# Side-chain substitutions in an antibody Fv against a Bacillota stress responsive protein

The target is a stress responsive protein from Bacillota, and the sequence used may represent a single domain of it.

Target sequence: MITHIVVLKLNDTSKDGIDEMKNRLLGMKGEIEYLQDITVGVDFMHAPISYDIVMIAHFDSKEDLDAYIAHPVHVEVGRYIEEIQAKVVAIDFEL

The binder is an antibody Fv, with each chain numbered sequentially.

Starting design: VH: QVQLQQSGADLVRPGASVKLSCTASGFTFFYFPMHWVKQRPEQGLEWIGRILLYYGMTKYAPKFQDKATLTADTSSNTAYLQLSSLTSEDTAVYYCGRSSVLDSWGQGTTLTVSS VL: DIVMTQSQKLMSTSVGDRVSITCKASQIVKKYRAWYQQKPGQSPKPLIYLANKRFTGVPDRFTGSGSGTDFTLTINNVQSDDLADYFCLQEKGPRLTFGAGTKLELK

Structure prediction before any mutation:
């Protein structure tokens, strides 16, 4: 099982900015067949090293992760992330 | 802003191989697929395949499975299309394009295969 | 693979007209379809994605519509700058396929 984690730092950290990004991430659920789950968390510490939003998803295989990344619905979320110029870091691993 | 800069026009002999490049700039998110598309005047647009730059994972159209090899160098943000056993059928303009929705296209590379 | 058919290879029009360019998929592709414009010597320019969403900078006189297997790009109030080749694309995957194109020219 692959764990896919994406962490975002937004320029607009207002409630509306956070909610819009969160809603776009959660909106992928049910649209992408091999996206088994999705968890979206919002940072509460607001420290200088803090990012703003985390997304955690799991995939059965690298083939499913490949299909997810290439999926048009995921690509649309990526375009929004670019539009708002969010900073993004990611990690992918198996346990 | 995303920009895709492709390598210059190339003239090669039949039977040779060629490696075309597509260098991305303005990428803040490396998970986007990179696609390659062939265009001949009478044949329209043909999808060759795509690569996920982060993983190096590929998918190909069946007719290009034994013709094309897609690779990437993440340190230089460059995707490559290698074409093998070149014939006159490979004379075309080759485009790279970002993401499954092809929201950004390179300027194209003209490949001419001639004796 | 999903075959995309543009049955009209050439369409003649006049400035100010409304033109509909059609594309038919060999199987259902839902909203996973797109449209591109290409002028001679240029790369394709993205117009429509996910059935009906316009790319940034595309005028609202371009609209995408249709359902099932029958899809339409509509250009309202055609302008001389709109005279080009138009291609449909299915993006349902895993392999992308293009229509053969429709050329829009002046009467």
């Amino acid at each position: 099982m692959i764990t896919h984690i994406v962490v975002l730092k937004l320029n607009d950290t207002s409630k509306d900015g956070i909610d819009e990004m969160k809603n776009r991430l959660l909106g992928m659920k049910g649209e992408i067949e091999y996206l088994q789950d999705i968890t979206v968390g919002v940072d509460f510490m607001h420290a200088p090293i803090s990012y703003d939003i985390v997304m955690i998803a799991h995939f059965d295989s690298k083939e499913d992760l490949d299909a997810y990344i290439a999926h048009p619905v995921h690509v649309e979320v990526g375009r929004y992330i670019e539009e708002i110029q969010a900073k993004v870091v990611a990690i992918d691993f198996e346990l | 802003q995303v920009q895709l800069q492709q390598s210059g026009a190339d003239l090669v002999r039949p039977g040779a191989s060629v490696k075309l490049s597509c260098t991305a700039s303005g990428f803040t998110f490396f998970y986007f697929p990179m696609h390659w598309v062939k265009q001949r005047p009478e044949q329209g647009l043909e999808w060759i395949g795509r690569i996920l730059l982060y993983y190096g994972m590929t998918k190909y159209a069946p007719k290009f499975q034994d013709k094309a090899t897609l690779t990437a160098d993440t340190s230089s943000n460059t995707a490559y299309l290698q074409l093998s056993s070149l014939t006159s059928e490979d004379t075309a303009v080759y485009y790279c394009g970002r993401s499954s929705v092809l929201d950004s296209w390179g300027q194209g590379t003209t490949l001419t295969v001639s004796s | 693979d999903i075959v995309m058919t543009q049955s009209q290879k050439l369409m003649s029009t006049s400035v100010g007209d409304r033109v509909s360019i059609t594309c038919k998929a060999s199987q259902i592709v839902k909203k996973y379809r797109a449209w591109y414009q290409q002028k001679p010597g240029q790369s394709p320019k993205p117009l429509i994605y996910l059935a009906n969403k316009r790319f940034t900078g595309v005028p609202d006189r371009f609209t995408g519509s249709g359902s099932g297997t029958d899809f339409t790009l509509t250009i309202n109030n055609v302008q001389s700058d709109d005279l080009a080749d138009y291609f449909c694309l299915q993006e349902k995957g895993p392999r992308l396929t293009f229509g053969a194109g429709t050329k829009l020219e002046l009467k």

The site is mainly helical and runs from Lys62 to Glu82 of the target, with contributions from a loop at Glu31 and a strand at Asp92. It combines nonpolar residues, including Ile69, Ala70, Pro72 and Val75, with charged ones such as Asp66, Glu76 and Arg79. All structures and outcomes here come from computation, so each verdict describes a predicted interface and no affinity has been measured. Each design is made from the running best and compared with it.

## Heavy-chain Y31R

Heavy-chain Tyr31, in CDR-H1, only grazes the target's Val6, Ile69 and His74. With arginine in its place, the modelled interaction gets stronger, and this design becomes the running best.

Arg31 lies against target Gly78 and forms a salt bridge with Glu82, which heavy-chain Arg98 relinquishes. Heavy-chain Thr28 also gains hydrogen bonds to Glu82. The benefit may come from removing a poorly seated aromatic ring and resettling the loop as much as from the new charge.

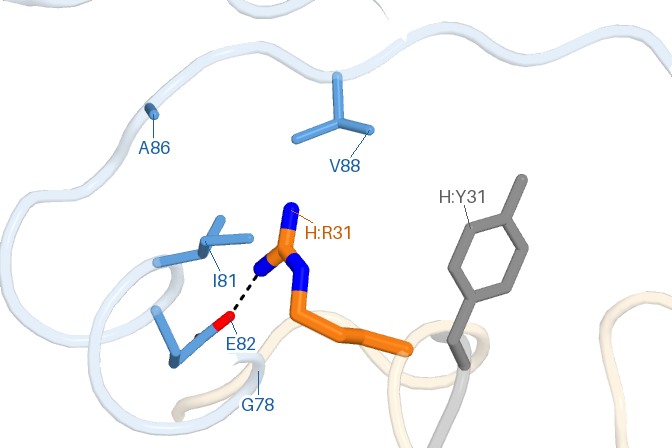
Heavy-chain Y31R near target Gly78, Ile81 and Glu82, with the old binder laid onto the new pose, the old side chain gray, the new one orange and target residues blue. Only one of the repeated predictions is pictured each time, with dashes for its possible hydrogen bonds; only those that persist from model to model count as bonds in the text.

## Heavy-chain M57K and light-chain K31R

Heavy-chain Met57, in CDR-H2, rests against target Asp66, while light-chain Lys31, in CDR-L1, forms a salt bridge with target Glu31. Together, the substitutions leave predicted affinity essentially unchanged, and neither is kept.

Light-chain Arg31 reproduces the salt bridge. Lys57 only brushes Asp66, and heavy-chain Arg50 loses its bridge to that residue. Placing a positive charge near an acid does not guarantee an additional ion pair.

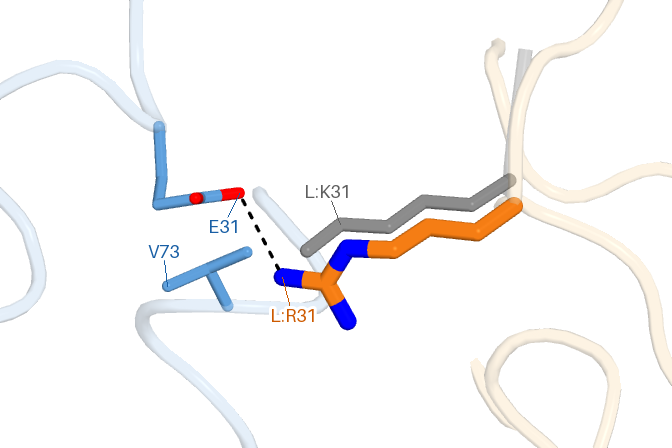
Light-chain K31R beside target Glu31 and Val73.

## Heavy-chain V101L

In CDR-H3, heavy-chain Val101 contacts target Pro72. Leucine here is expected to enhance affinity, and the substitution is carried forward.

Leu101 retains Pro72 and extends to Val75 and Arg79, although light-chain Glu91 eases away from Pro72. The longer side chain probably covers more of the nonpolar helix surface, to which the aliphatic stem of an arginine can contribute.

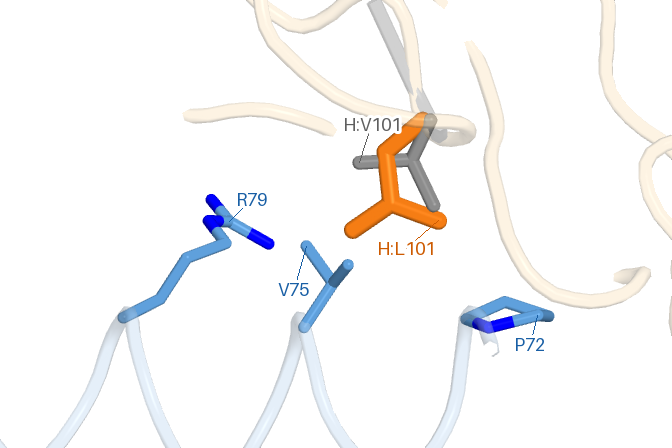
Heavy-chain V101L with target Pro72, Val75 and Arg79.

## Heavy-chain L101E

Glutamate now replaces the heavy-chain leucine that spans target Pro72, Val75 and Arg79. The modelled interaction becomes much weaker, so Leu101 stays.

Glu101 still meets Pro72 and forms a salt bridge with Arg79, but the Val75 contact disappears, as does the hydrogen bond from heavy-chain Ser100 to the backbone of target Ala70. The ion pair apparently cannot repay the cost of stripping water from a carboxylate in largely nonpolar surroundings.

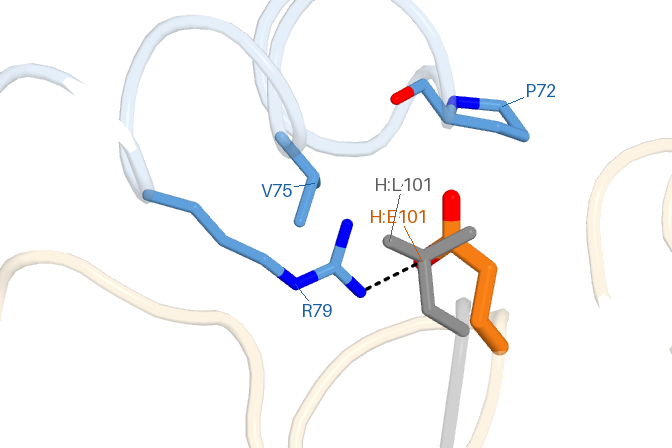
Heavy-chain L101E with target Pro72, Val75 and Arg79.

## Heavy-chain F27W

Heavy-chain Phe27, in CDR-H1, makes marginal contact with target Glu82. Tryptophan has no appreciable effect on the modelled interaction and is not adopted.

The larger ring does lie against Glu82, but covering an acidic side chain at the rim of the site seems to offer little.

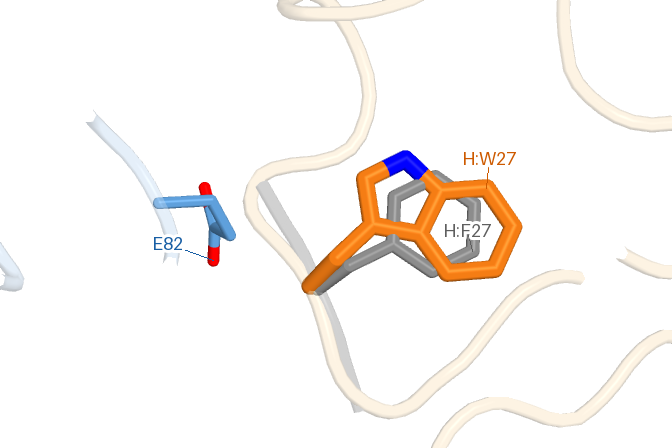
Heavy-chain F27W beside target Glu82.

## Heavy-chain S100R

Heavy-chain Ser100, in CDR-H3, hydrogen-bonds to the backbone of target Ala70. Substituting arginine is expected to reduce affinity sharply, and the running best stands.

The variant cannot be placed reliably on the target, so its contacts are unknown. Serine's closeness to the target backbone suggests that there is too little room for a long, charged side chain.

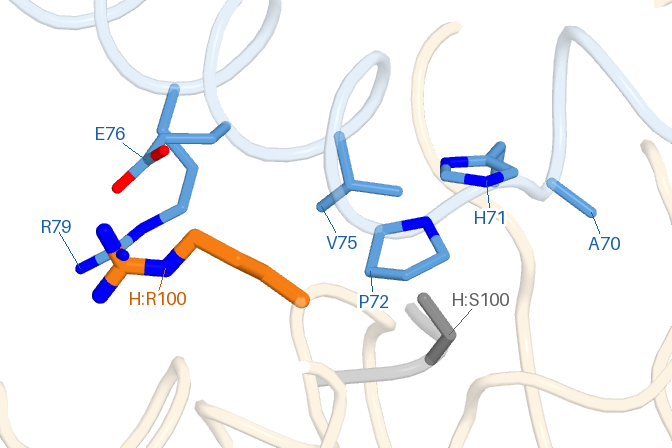
Heavy-chain S100R laid onto the earlier design's pose, near target Ala70, His71, Pro72 and Val75.

## Light-chain F55W

Light-chain Phe55, in CDR-L2, is only just in contact with target Arg79. Predicted affinity holds steady with tryptophan, and phenylalanine is retained.

Trp55 settles against Arg79, while heavy-chain Leu101 loses its contact with that residue and light-chain Tyr49 loses a hydrogen bond to it. The gain and the losses plausibly cancel.

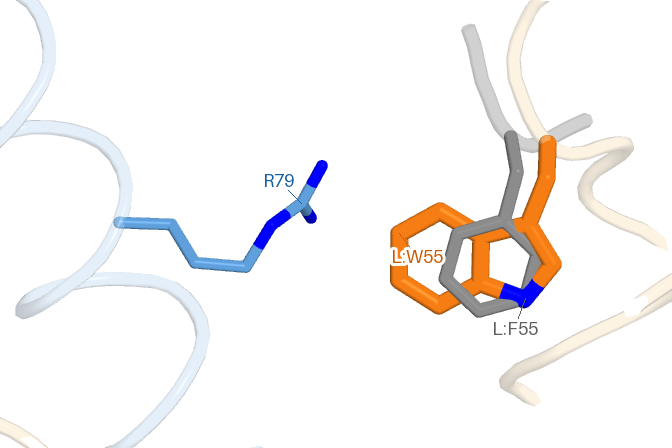
Light-chain F55W beside target Arg79.

## Heavy-chain S99T

Heavy-chain Ser99, in CDR-H3, sits against target Val75. When threonine adds a methyl group, the modelled interaction gets weaker, and the substitution is dropped.

Thr99 still touches Val75, but heavy-chain Arg31 leaves Gly78 and light-chain Tyr49 loses its hydrogen bond to Arg79. These indirect losses suggest a tight space in which extra bulk disturbs the fit elsewhere.

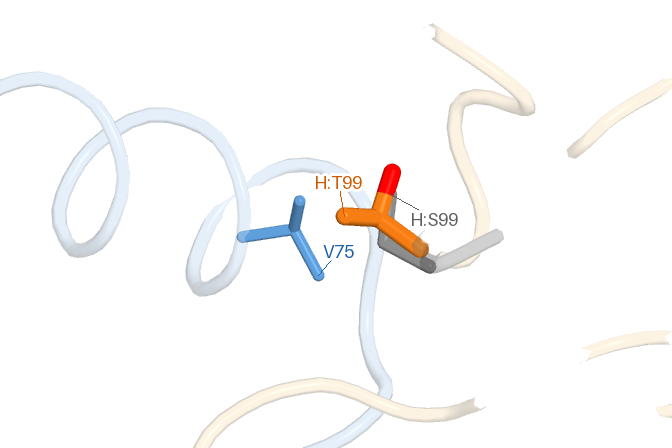
Heavy-chain S99T beside target Val75.

## Heavy-chain F32W

The ring of heavy-chain Phe32, in CDR-H1, lies across target Val75, Gly78, Arg79 and Glu82. A large fall in affinity is predicted for tryptophan, so Phe32 remains.

Trp32 keeps the other contacts but loses Val75. Heavy-chain Arg31 shifts from Gly78 to Val88, and heavy-chain Leu101 parts from Arg79. Glycine, having no side chain, leaves a shallow hollow on a helix, and the indole is probably too large to sit there without displacing its neighbours.

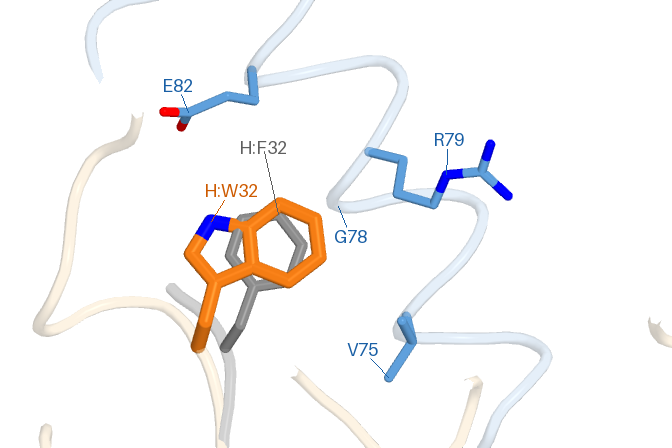
Heavy-chain F32W with target Val75, Gly78, Arg79 and Glu82.

## Heavy-chain R31L and light-chain E91I

Heavy-chain Arg31 contacts target Gly78 and pairs with Glu82, whereas light-chain Glu91, in CDR-L3, merely skims Pro72. With both replaced by aliphatic residues, the modelled interaction strengthens, giving a new running best.

Ile91 fits against Pro72, while Leu31 touches Gly78 and Ile81 only lightly. Heavy-chain Phe30 reaches Val88, and heavy-chain Arg98 regains its salt bridge with Glu82, though Thr28 loses a hydrogen bond there. Isoleucine is a plausible match for the proline ring, but neither substitution can be credited alone. The Arg31 salt bridge is evidently dispensable in this combination.

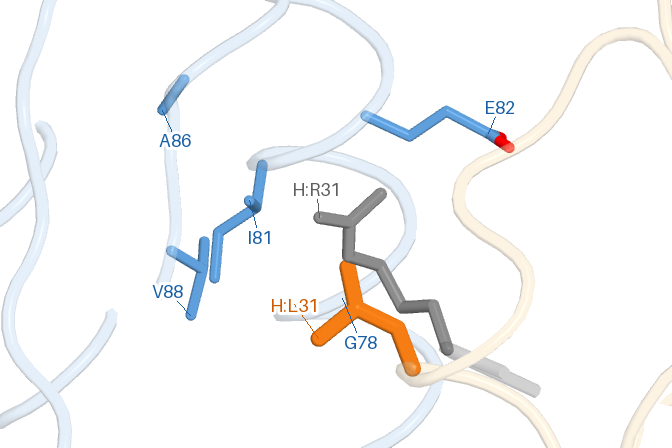
Heavy-chain R31L near target Gly78, Ile81, Glu82 and Val88.

## Heavy-chain M57I

Heavy-chain Met57, which lies against target Asp66, is exchanged for isoleucine. This is expected to reduce affinity, and methionine is kept.

Ile57 also contacts Asp66, and the only loss is a distant hydrogen bond between the backbone of heavy-chain Thr28 and Glu82. The local contacts do not explain the result, although a flexible, unbranched chain may fit here more easily.

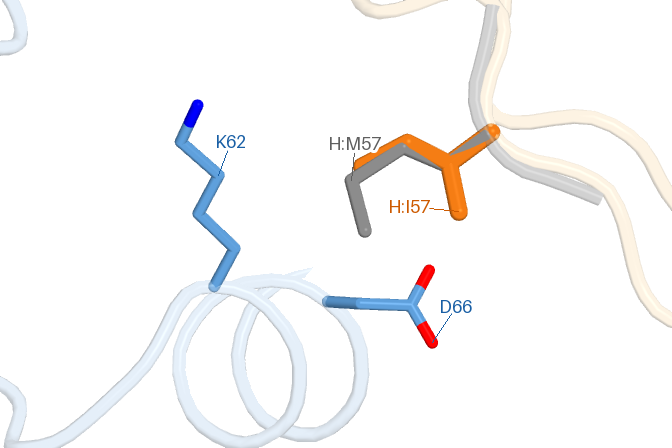
Heavy-chain M57I with target Lys62 and Asp66.

## Heavy-chain S99D

Aspartate takes the place of heavy-chain Ser99, next to target Val75. The modelled interaction weakens greatly, leaving the running best as it was.

Asp99 remains against Val75 and forms no salt bridge with nearby Arg79. Heavy-chain Phe32 loses Val75, and heavy-chain Phe30 loses Val88. As with threonine, crowding is a likely cause, now compounded by an unpaired charge beside a nonpolar residue.

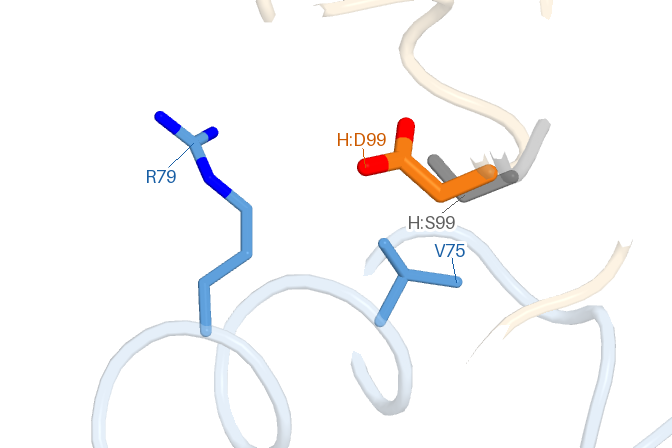
Heavy-chain S99D near target Val75 and Arg79.

## Heavy-chain F32Y and Y55F

This design adds a hydroxyl to heavy-chain Phe32, which covers target Val75, Gly78, Arg79 and Glu82. It also removes one from heavy-chain Tyr55, in CDR-H2, which contacts Ile69 and hydrogen-bonds to Asp92. Lower affinity is predicted for the pair, and both are set aside.

Tyr32 hydrogen-bonds to the Gly78 backbone and stays against Glu82, but loses Val75 and Arg79. Phe55 lies along Leu65, Asp66 and Ile69, while heavy-chain Tyr54 takes up hydrogen bonding to Asp92. The reduced helix coverage at position 32 may be responsible, though the two effects cannot be separated.

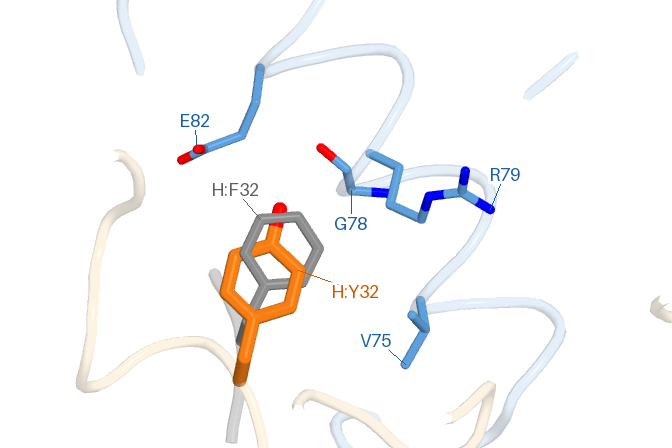
Heavy-chain F32Y with target Val75, Gly78, Arg79 and Glu82.

## Heavy-chain F32A

Alanine removes the heavy-chain Phe32 ring from target Val75, Gly78, Arg79 and Glu82. The result is a far weaker modelled interaction, and the design is discarded.

Ala32 makes no persistent contact with the target. Since tryptophan also fares poorly, the position appears to need a side chain that fills the space without overfilling it.

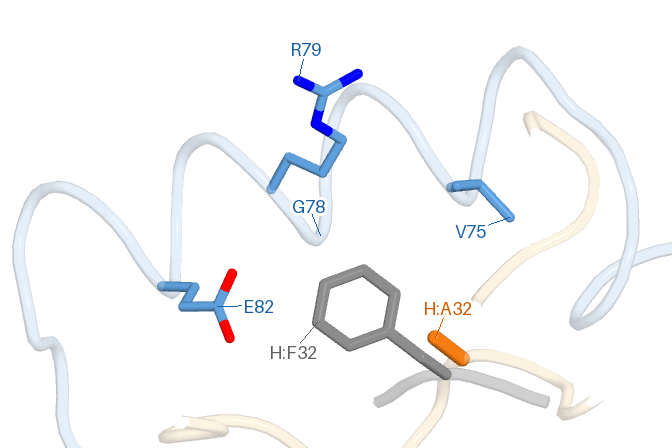
Heavy-chain F32A with target Val75, Gly78, Arg79 and Glu82.

## Heavy-chain Y55T and S100V

Heavy-chain Tyr55 contacts target Ile69 and hydrogen-bonds to Asp92, and heavy-chain Ser100 hydrogen-bonds to the Ala70 backbone. Replacing both is expected to enhance affinity, and this design becomes the running best.

Thr55 lies against Asp66 and hydrogen-bonds to it, while its backbone bonds to Lys62. Val100 exchanges serine's hydrogen bond for nonpolar contact with Pro72. Heavy-chain Tyr54 gains contacts with His4 and Ile69, perhaps using space vacated by Tyr55. At Glu82, heavy-chain Thr28 regains a hydrogen bond and Arg98 loses its salt bridge. The improvement belongs to the pair, as neither substitution is tested alone.

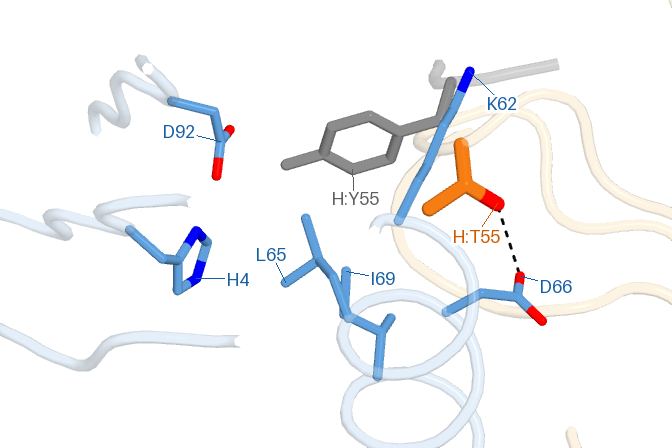
Heavy-chain Y55T near target Lys62, Asp66, Ile69 and Asp92.

## The final design and what the target favors

The last design is the best overall, carrying heavy-chain Y31L, Y55T, S100V and V101L with light-chain E91I. Its interface is predicted with confidence, and its modelled interaction is far stronger than that of the starting design.

Final design: VH: QVQLQQSGADLVRPGASVKLSCTASGFTFFLFPMHWVKQRPEQGLEWIGRILLYTGMTKYAPKFQDKATLTADTSSNTAYLQLSSLTSEDTAVYYCGRSVLLDSWGQGTTLTVSS VL: DIVMTQSQKLMSTSVGDRVSITCKASQIVKKYRAWYQQKPGQSPKPLIYLANKRFTGVPDRFTGSGSGTDFTLTINNVQSDDLADYFCLQIKGPRLTFGAGTKLELK

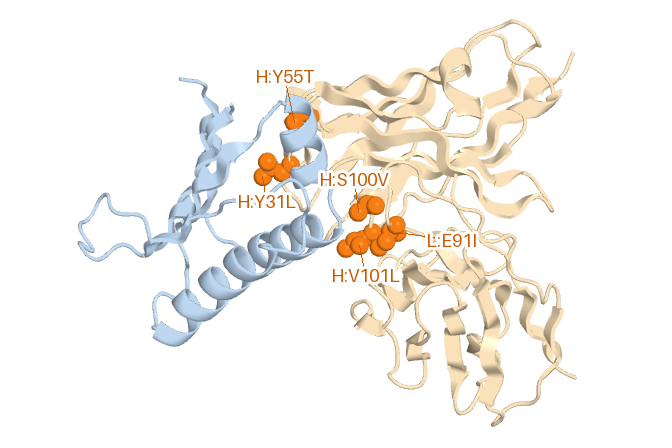
The final complex, with the target pale blue, the binder pale orange and side chains that differ from the start shown as orange spheres.

The predictions favor closely fitted nonpolar side chains over target Pro72, Val75, Gly78 and the stem of Arg79. The clearest preferences are for phenylalanine at heavy-chain position 32, leucine at 101 and a small serine at 99. Heavy-chain Val100 and light-chain Ile91 add nonpolar cover at Pro72, although each is supported only as part of a pair.

Around this core, the favored design supplies polar partners. Heavy-chain Arg50 and Thr55 engage Asp66, Tyr54 bonds to Asp92, Thr28 to Glu82 and Asp103 to Arg79, while flexible Met57 lies along Lys62, Glu63 and Asp66. Light-chain Lys31 pairs with target Glu31, and light-chain Tyr49 and Lys53 meet Glu76. Most of these positions are not varied, so their importance is inferred from the modelled structure.

The predictions argue against acidic residues at heavy-chain 99 and 101, arginine at 100, branching at 57 and 99, and either a much larger or a much smaller side chain at 32. Bigger aromatic rings at the rim bring no predicted gain, and a new salt bridge is a poor exchange when it costs nonpolar contact in the core.